# A nanobody against a Carboxydocella nucleotidyltransferase domain

Our target was a nucleotidyltransferase domain-containing protein from Carboxydocella, possibly just one domain of the full protein. The site lay mostly near its C-terminus, where a helix turns into a strand beside a patch of hydrophobic side chains.

Here is the target sequence: MCYNKIKQLNQKAVIKMNEDVIQEMVNAIRTKFNPEQIIVFGSWARGEANEDSDIDFLVIMPDEIPNKRFLQIEIRKALRGFAIPKDVVVLSKNEISKYKNINGLVYKNALEEGRVYYGR

And here is the starting nanobody: EVQLAESGGGLVEPGGSLRLSCAASGRGSKVYTMGWGRQAPGKQRELVATINIRGRTYYVDSVKGRFTISRDNAKNTVYLQMNSLKPEDTAVYYCNALSLDEDGVLHNSWGQGTQVTVSS

Predicted structure:
């Protein structure tokens, strides 16, 4: 059903429908995983999104994450009812200091261009 | 982490306006997203508006069209212009900043708060 809905909405494009859906996805993440912040970044945050663009989420957790890959999978599972393309990156607030390579650059760019949709 | 100093709260009649400001200070810190949250008596603090370092904004639905967030990056100062105030806007308003310190640790900082009271 969700895949067909996306195809049916192609003509209506990205604007209000996608903002409403982004908010619902943010609510799904915050209620189940209790993050410190949820940031939308990438083309969506830059105002460059089109109908094929992923919604890029940066989910910042208050505490150290024992198994990051597992948490990213669980978040994706919580979002599977939303048939919009998405990508999820999870960090603890200390992890940015540990990344001195390309991953660290991506995280700093997300902080610069990202829109904070949830913060506690 | 940065220190946040709010000002501009007060008592105002319904339909009135207030302008909040908040300066962030902290040696060696880079401030990314700034924003405002509010906490009414007996309620959880809710994010109201945010603005990233590039000037892109986010507002919760209850304030869209009435509140305008802006920032001066040179002064690390965020402002909230609040128009058409309603009794429901009565709350302590807290400044919020997302920053990286000299060690690359991400901080989500909140100010001490400024009271806004809209009395009928």

I number each chain sequentially, with no antibody numbering scheme. Every structure and every change in binding you'll meet was predicted by computer, and none was measured.

At the start, CDR1 and CDR2 gathered around the target's helix end and strand, while CDR3 lay across the hydrophobic patch. Each mutant was built on the best design so far, which I'll call the reference, and compared with it. Mutations are always in the nanobody.

## Around the end of the target's helix

Let's begin with I53H, in CDR2, where the isoleucine rested against target E112. This mutant scored below the reference. It could not be placed on the target reliably, so I have no new contacts to describe. Perhaps a flat, polar ring was a poor cover for the glutamate's carbon stem.

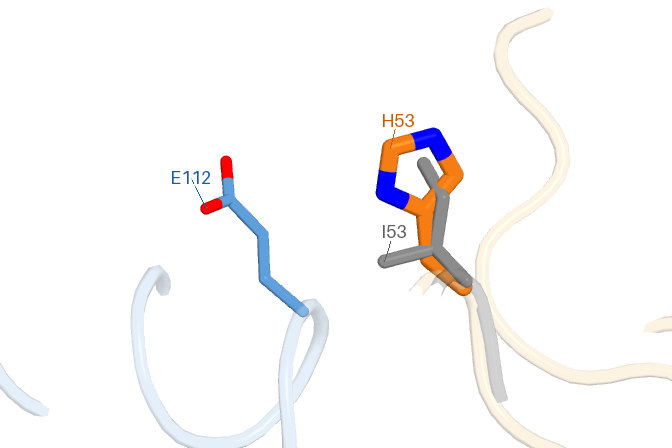
I53H beside target E112, with the old side chain in gray, the new one in orange and the target in blue. Here and below, any dashes link polar atoms that lie close in one sampled model; the discussion ignores those that don't recur across predictions.

Next door came N52L. The asparagine had hydrogen-bonded to the backbone of target E113 and G114. Again the result fell below the reference, with no trustworthy model of the complex. Leucine is about the same size, but its side chain cannot form hydrogen bonds, so it probably left that backbone without a partner.

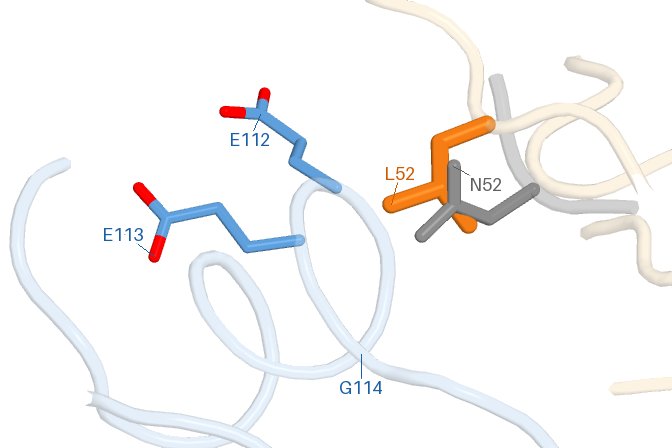
N52L with target E112, E113 and G114.

Then came a pair, Y32H in CDR1 and V105I in CDR3. The tyrosine lay against target L111 and E112, while the valine only grazed target K93, N94 and S97. Together they scored below the reference, and the binding geometry became uncertain. Losing the larger ring might have mattered, but this mutant alone could not separate the two mutations.

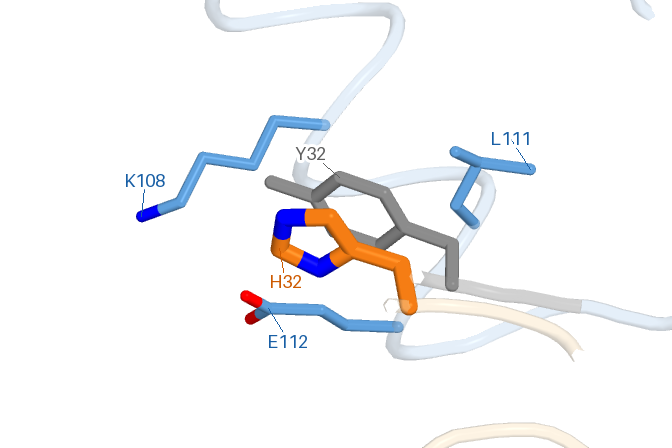
Y32H with target K108, L111 and E112.

T33I changed a CDR1 threonine that leaned on target V116. It scored above the reference and was carried forward. The isoleucine touched the same valine, so no new partner explained the gain. My inference is that it kept threonine's branched shape while replacing the hydroxyl with hydrocarbon, a better match for a greasy surface.

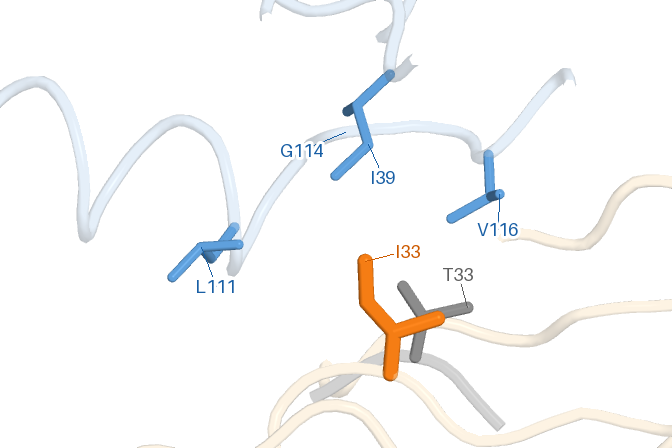
T33I with target I39, L111, G114 and V116.

## The flanks and center of the site

R56H and N108D came together. In CDR2, R56 hydrogen-bonded to the backbone of target A45 and lay against target R46. In CDR3, N108 hydrogen-bonded to target E36, Q37 and the backbone of R120. The pair landed below the reference, without a dependable docking. An aspartate could have been repelled by target E36, and it cannot donate hydrogen bonds as asparagine does, though the histidine may have shared the blame.

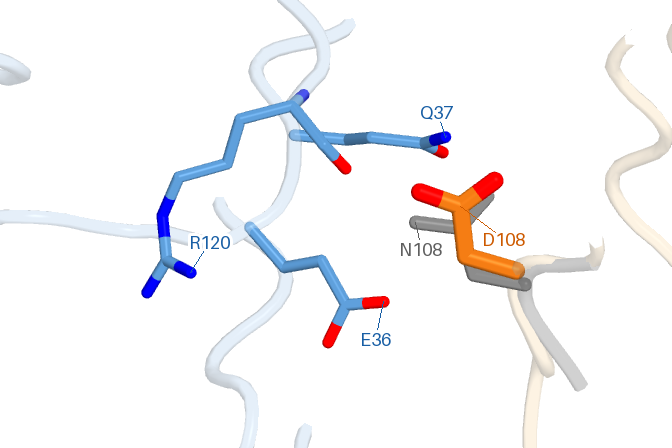
N108D, with the mutant laid onto the earlier design's pose, beside target E36, Q37 and R120.

T57Y enlarged a CDR2 residue that just brushed target R115. It scored about level with the reference, which stayed in place. The tyrosine hardly reached the target either, suggesting that this side chain contributed little. Elsewhere, the nanobody's I33 gained contact with target L111, and its K30 lost a salt bridge to target E112.

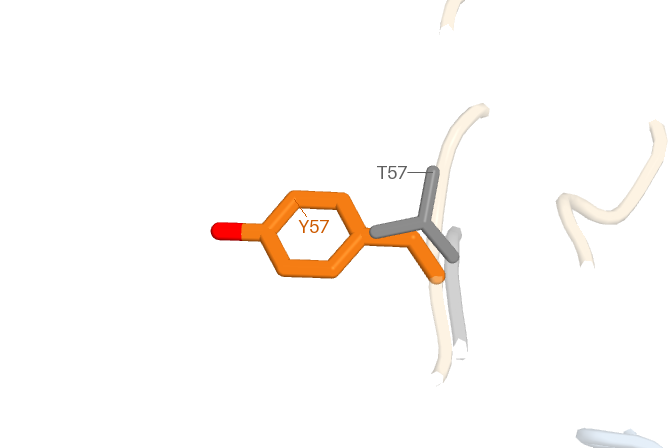
T57Y, with no target residue near enough to be drawn.

Now consider Y32H by itself, replacing the tyrosine that covered target L111 and E112. It scored below the reference. Histidine still touched both residues, although the nanobody's distant N108 lost its hydrogen bond to target Q37. So this mutation was enough to hurt without V105I. Keeping the same neighbors evidently did not guarantee an equally good fit.

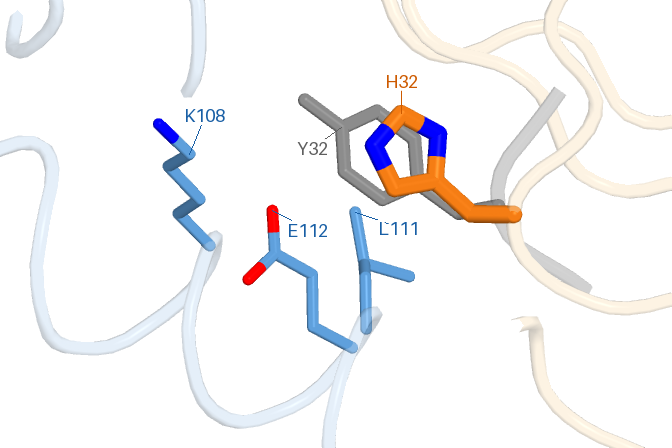
Y32H on its own, with target K108, L111 and E112.

R56W replaced the arginine that reached target A45 and R46. This one came out above the reference and took its place. Tryptophan gave up the backbone hydrogen bond and spread over target A45, R46 and E113. Meanwhile, the nanobody's K30 salt bridge and its L100 contact with target I96 dropped out. One plausible benefit was removing a positive charge from beside target R46 and R115; whether the ring itself helped was unclear.

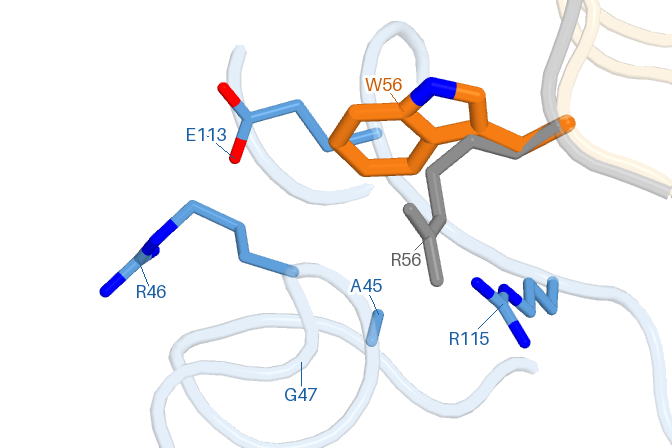
R56W with target A45, R46, G47, E113 and R115.

## CDR3 and the neighboring loops

At the base of CDR3, L98 sat against target Q37 and L111, and the mutation was L98N. The score dropped below the reference. Asparagine made hydrogen bonds to target Q37 and Y107, but the whole nanobody shifted. Its N52 lost backbone bonds to target E112 and E113, and its I53 left E112. A hydrophobic side chain here probably helped seat the nanobody, and the new polar bonds did not compensate.

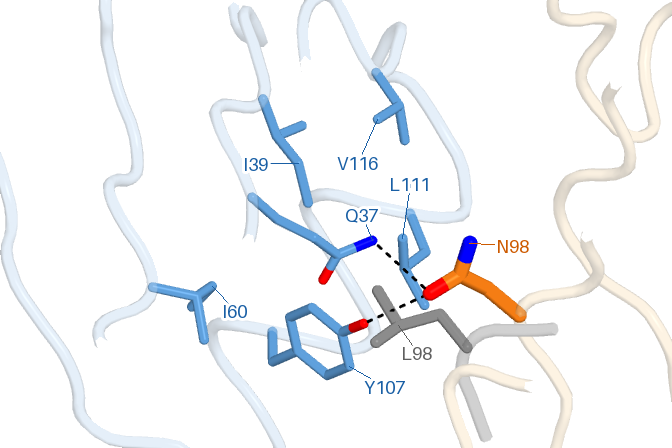
L98N with target Q37, I39, I60, Y107, L111 and V116.

Y32L and I53A changed two residues that both pressed against target E112, with the tyrosine also covering target L111. This mutant scored far below the reference, and no convincing complex emerged. Shrinking both side chains probably removed much of the surface that fitted around the helix end, though I can't divide the loss between them.

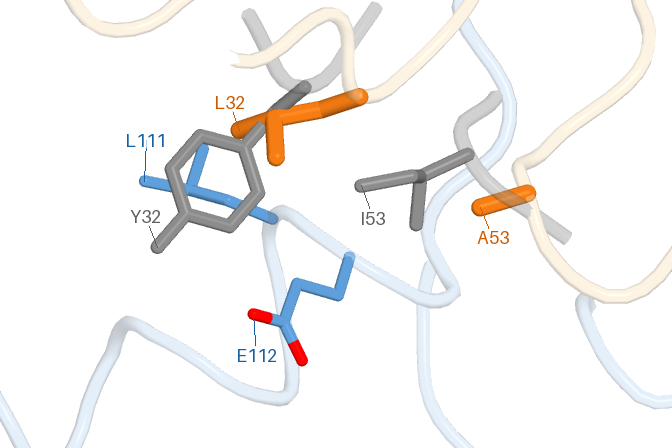
Y32L and I53A with target L111 and E112.

G104Q put a side chain at the tip of CDR3, where glycine had made only a backbone-to-backbone hydrogen bond with target S97. It scored above the reference and was kept. Glutamine preserved that bond, settled against target I96 and S97, and hydrogen-bonded to target K108. The nanobody's L100 also met target I96 and K108, and its K30 salt bridge returned. The likely lesson is that there was room here for a polar side chain that could reach the lysine.

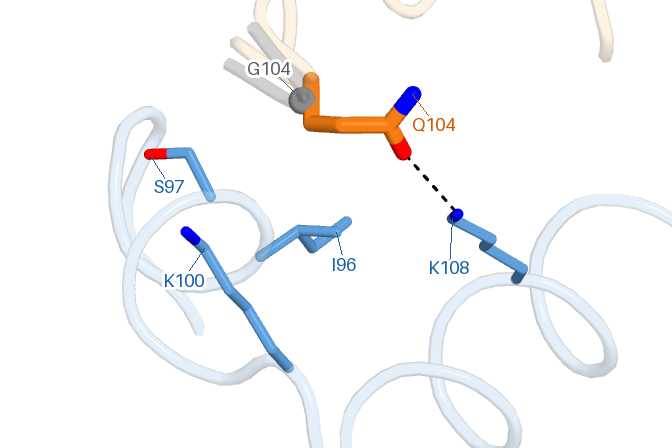
G104Q with target I96, S97, K100 and K108.

Y32W and Y58I changed two tyrosines at once. Y32 covered target L111 and E112, while Y58, in CDR2, hydrogen-bonded to target Q23 and rested on target Y117. The combination scored below the reference. Tryptophan retained both neighbors, and isoleucine touched target R115 and Y117 but lost the hydrogen bond. Several contacts elsewhere disappeared, including the K30 salt bridge. Position 32 may have needed tyrosine's particular shape, but either mutation could have been responsible.

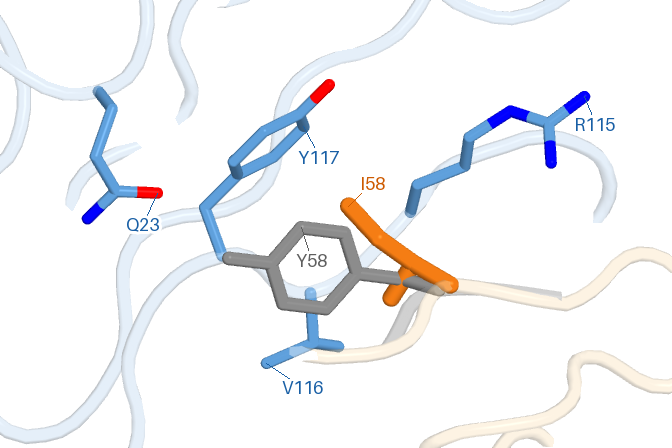
Y58I with target Q23, R115, V116 and Y117.

## The target's strand and the CDR3 tip

Y58Q was paired with Q104D. Again Y58 had been touching target Q23 and Y117, while Q104 lay against target I96 and S97 and hydrogen-bonded to target K108. Scoring above the reference, this pair became the new one. Q58 stayed on Y117 without the bond to Q23. D104 kept its neighbors and formed a salt bridge with K108, and the nanobody's R54 gained a hydrogen bond to target N109. Charge pairing is an attractive explanation, but neither mutation was tested alone.

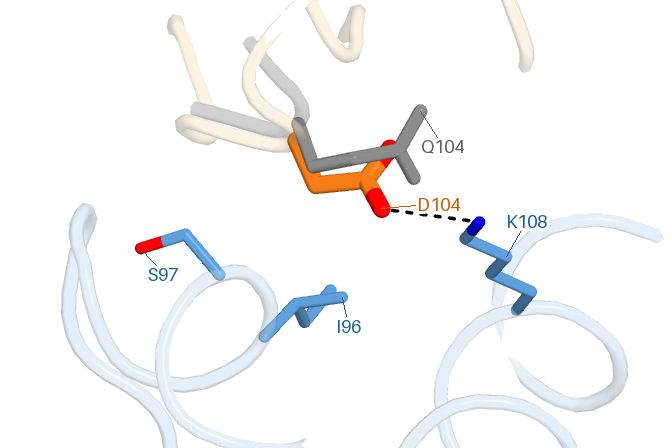
Q104D with target I96, S97 and K108.

W56N exchanged the tryptophan, by then touching target A45, R46, E113 and R115, for a small amide. The score was essentially unchanged, and the reference kept its tryptophan. Asparagine retained only the R115 contact, so the ring's broad coverage apparently counted for little. That fits the idea that R56W had helped mainly by removing arginine. Histidine had removed it too, but came with N108D, which could have masked a benefit.

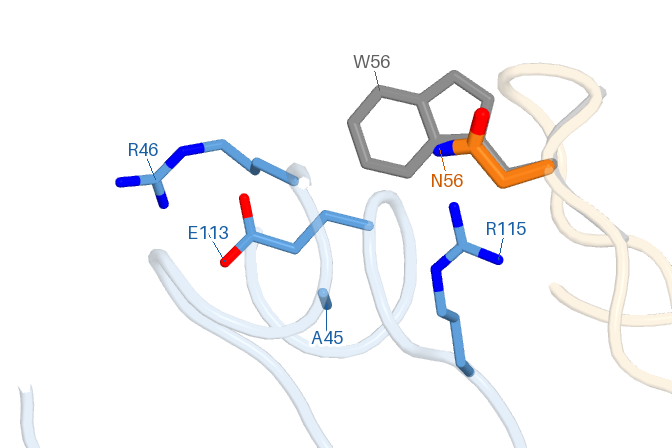
W56N with target A45, R46, E113 and R115.

Then we had T50Q with D104V. In CDR2, T50 rested on target V116, while D104 held the backbone bond to target S97 and the salt bridge to target K108. This pair fell far below the reference. Q50 reached target R115 and hydrogen-bonded to the backbone of V116. V104 still touched target I96 and S97 but lost both polar links, and the nanobody's K30 and R54 lost bonds to the helix. Loosening the CDR3 tip was a likely cost, although the longer glutamine might also have crowded the strand.

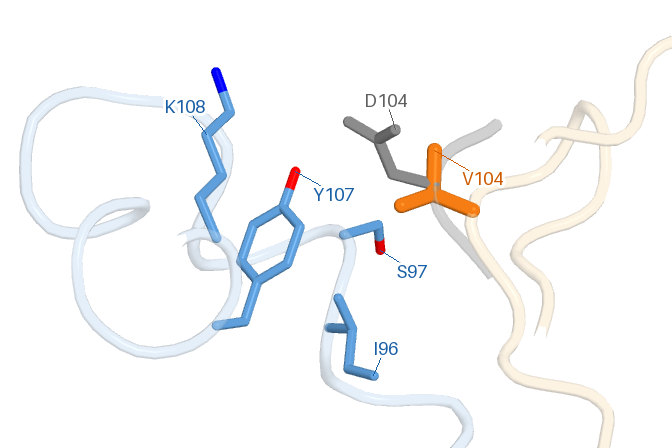
D104V with target I96, S97, Y107 and K108.

L100F enlarged a CDR3 leucine nestled among target I96, K108 and L111. It scored below the reference and was set aside. Phenylalanine kept K108 and L111 but traded I96 for target Y99. The nanobody's D104 also lost touch with I96, and its R54 lost the bond to target N109. The rigid ring probably fitted this space less well and displaced its neighbors.

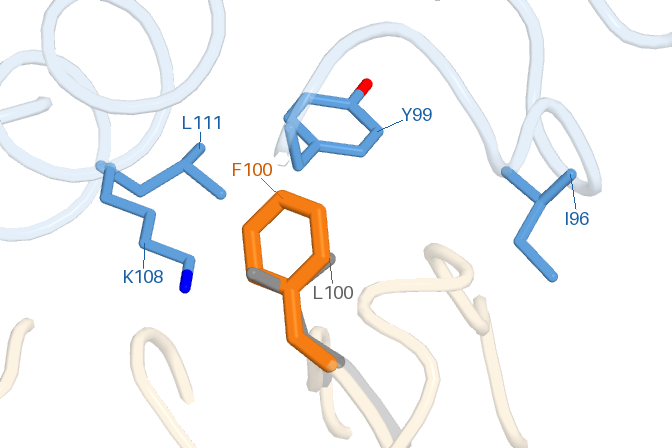
L100F with target I96, Y99, K108 and L111.

## The interface as a whole

The best design was the reference that emerged from Y58Q and Q104D. Relative to the start, it carried T33I, R56W, Y58Q and G104D. It scored far above the starting nanobody, and its interface was predicted with confidence.

Its sequence was: EVQLAESGGGLVEPGGSLRLSCAASGRGSKVYIMGWGRQAPGKQRELVATINIRGWTQYVDSVKGRFTISRDNAKNTVYLQMNSLKPEDTAVYYCNALSLDEDDVLHNSWGQGTQVTVSS

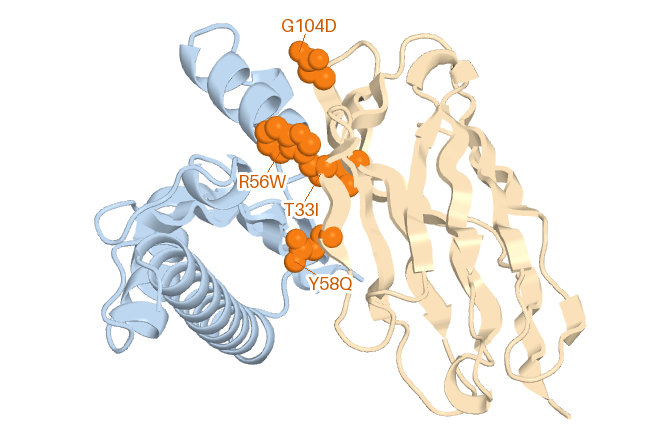
The final complex, with the target in pale blue, the nanobody in pale orange and side chains that differ from the start as orange spheres.

So what did this target want? Around its helix end, from L111 to G114, the predictions favored keeping the nanobody's Y32 and I53 for close packing and N52 for backbone hydrogen bonds, with K30 and R54 pairing with the glutamates. Over the hydrophobic surface, they favored isoleucine at binder position 33 and leucines at 98 and 100.

At the CDR3 tip, they favored a polar or acidic residue at 104 that reached target K108 and preserved the backbone bond to target S97. On the flanks, they preferred a neutral residue to arginine at binder position 56, tolerated a change at 57, and gave less direct support for Q58 and for keeping N108.

The changes to avoid, on these predictions, were shrinking the side chains around target E112, stripping polar anchors, making position 98 polar and putting a bulky ring at 100.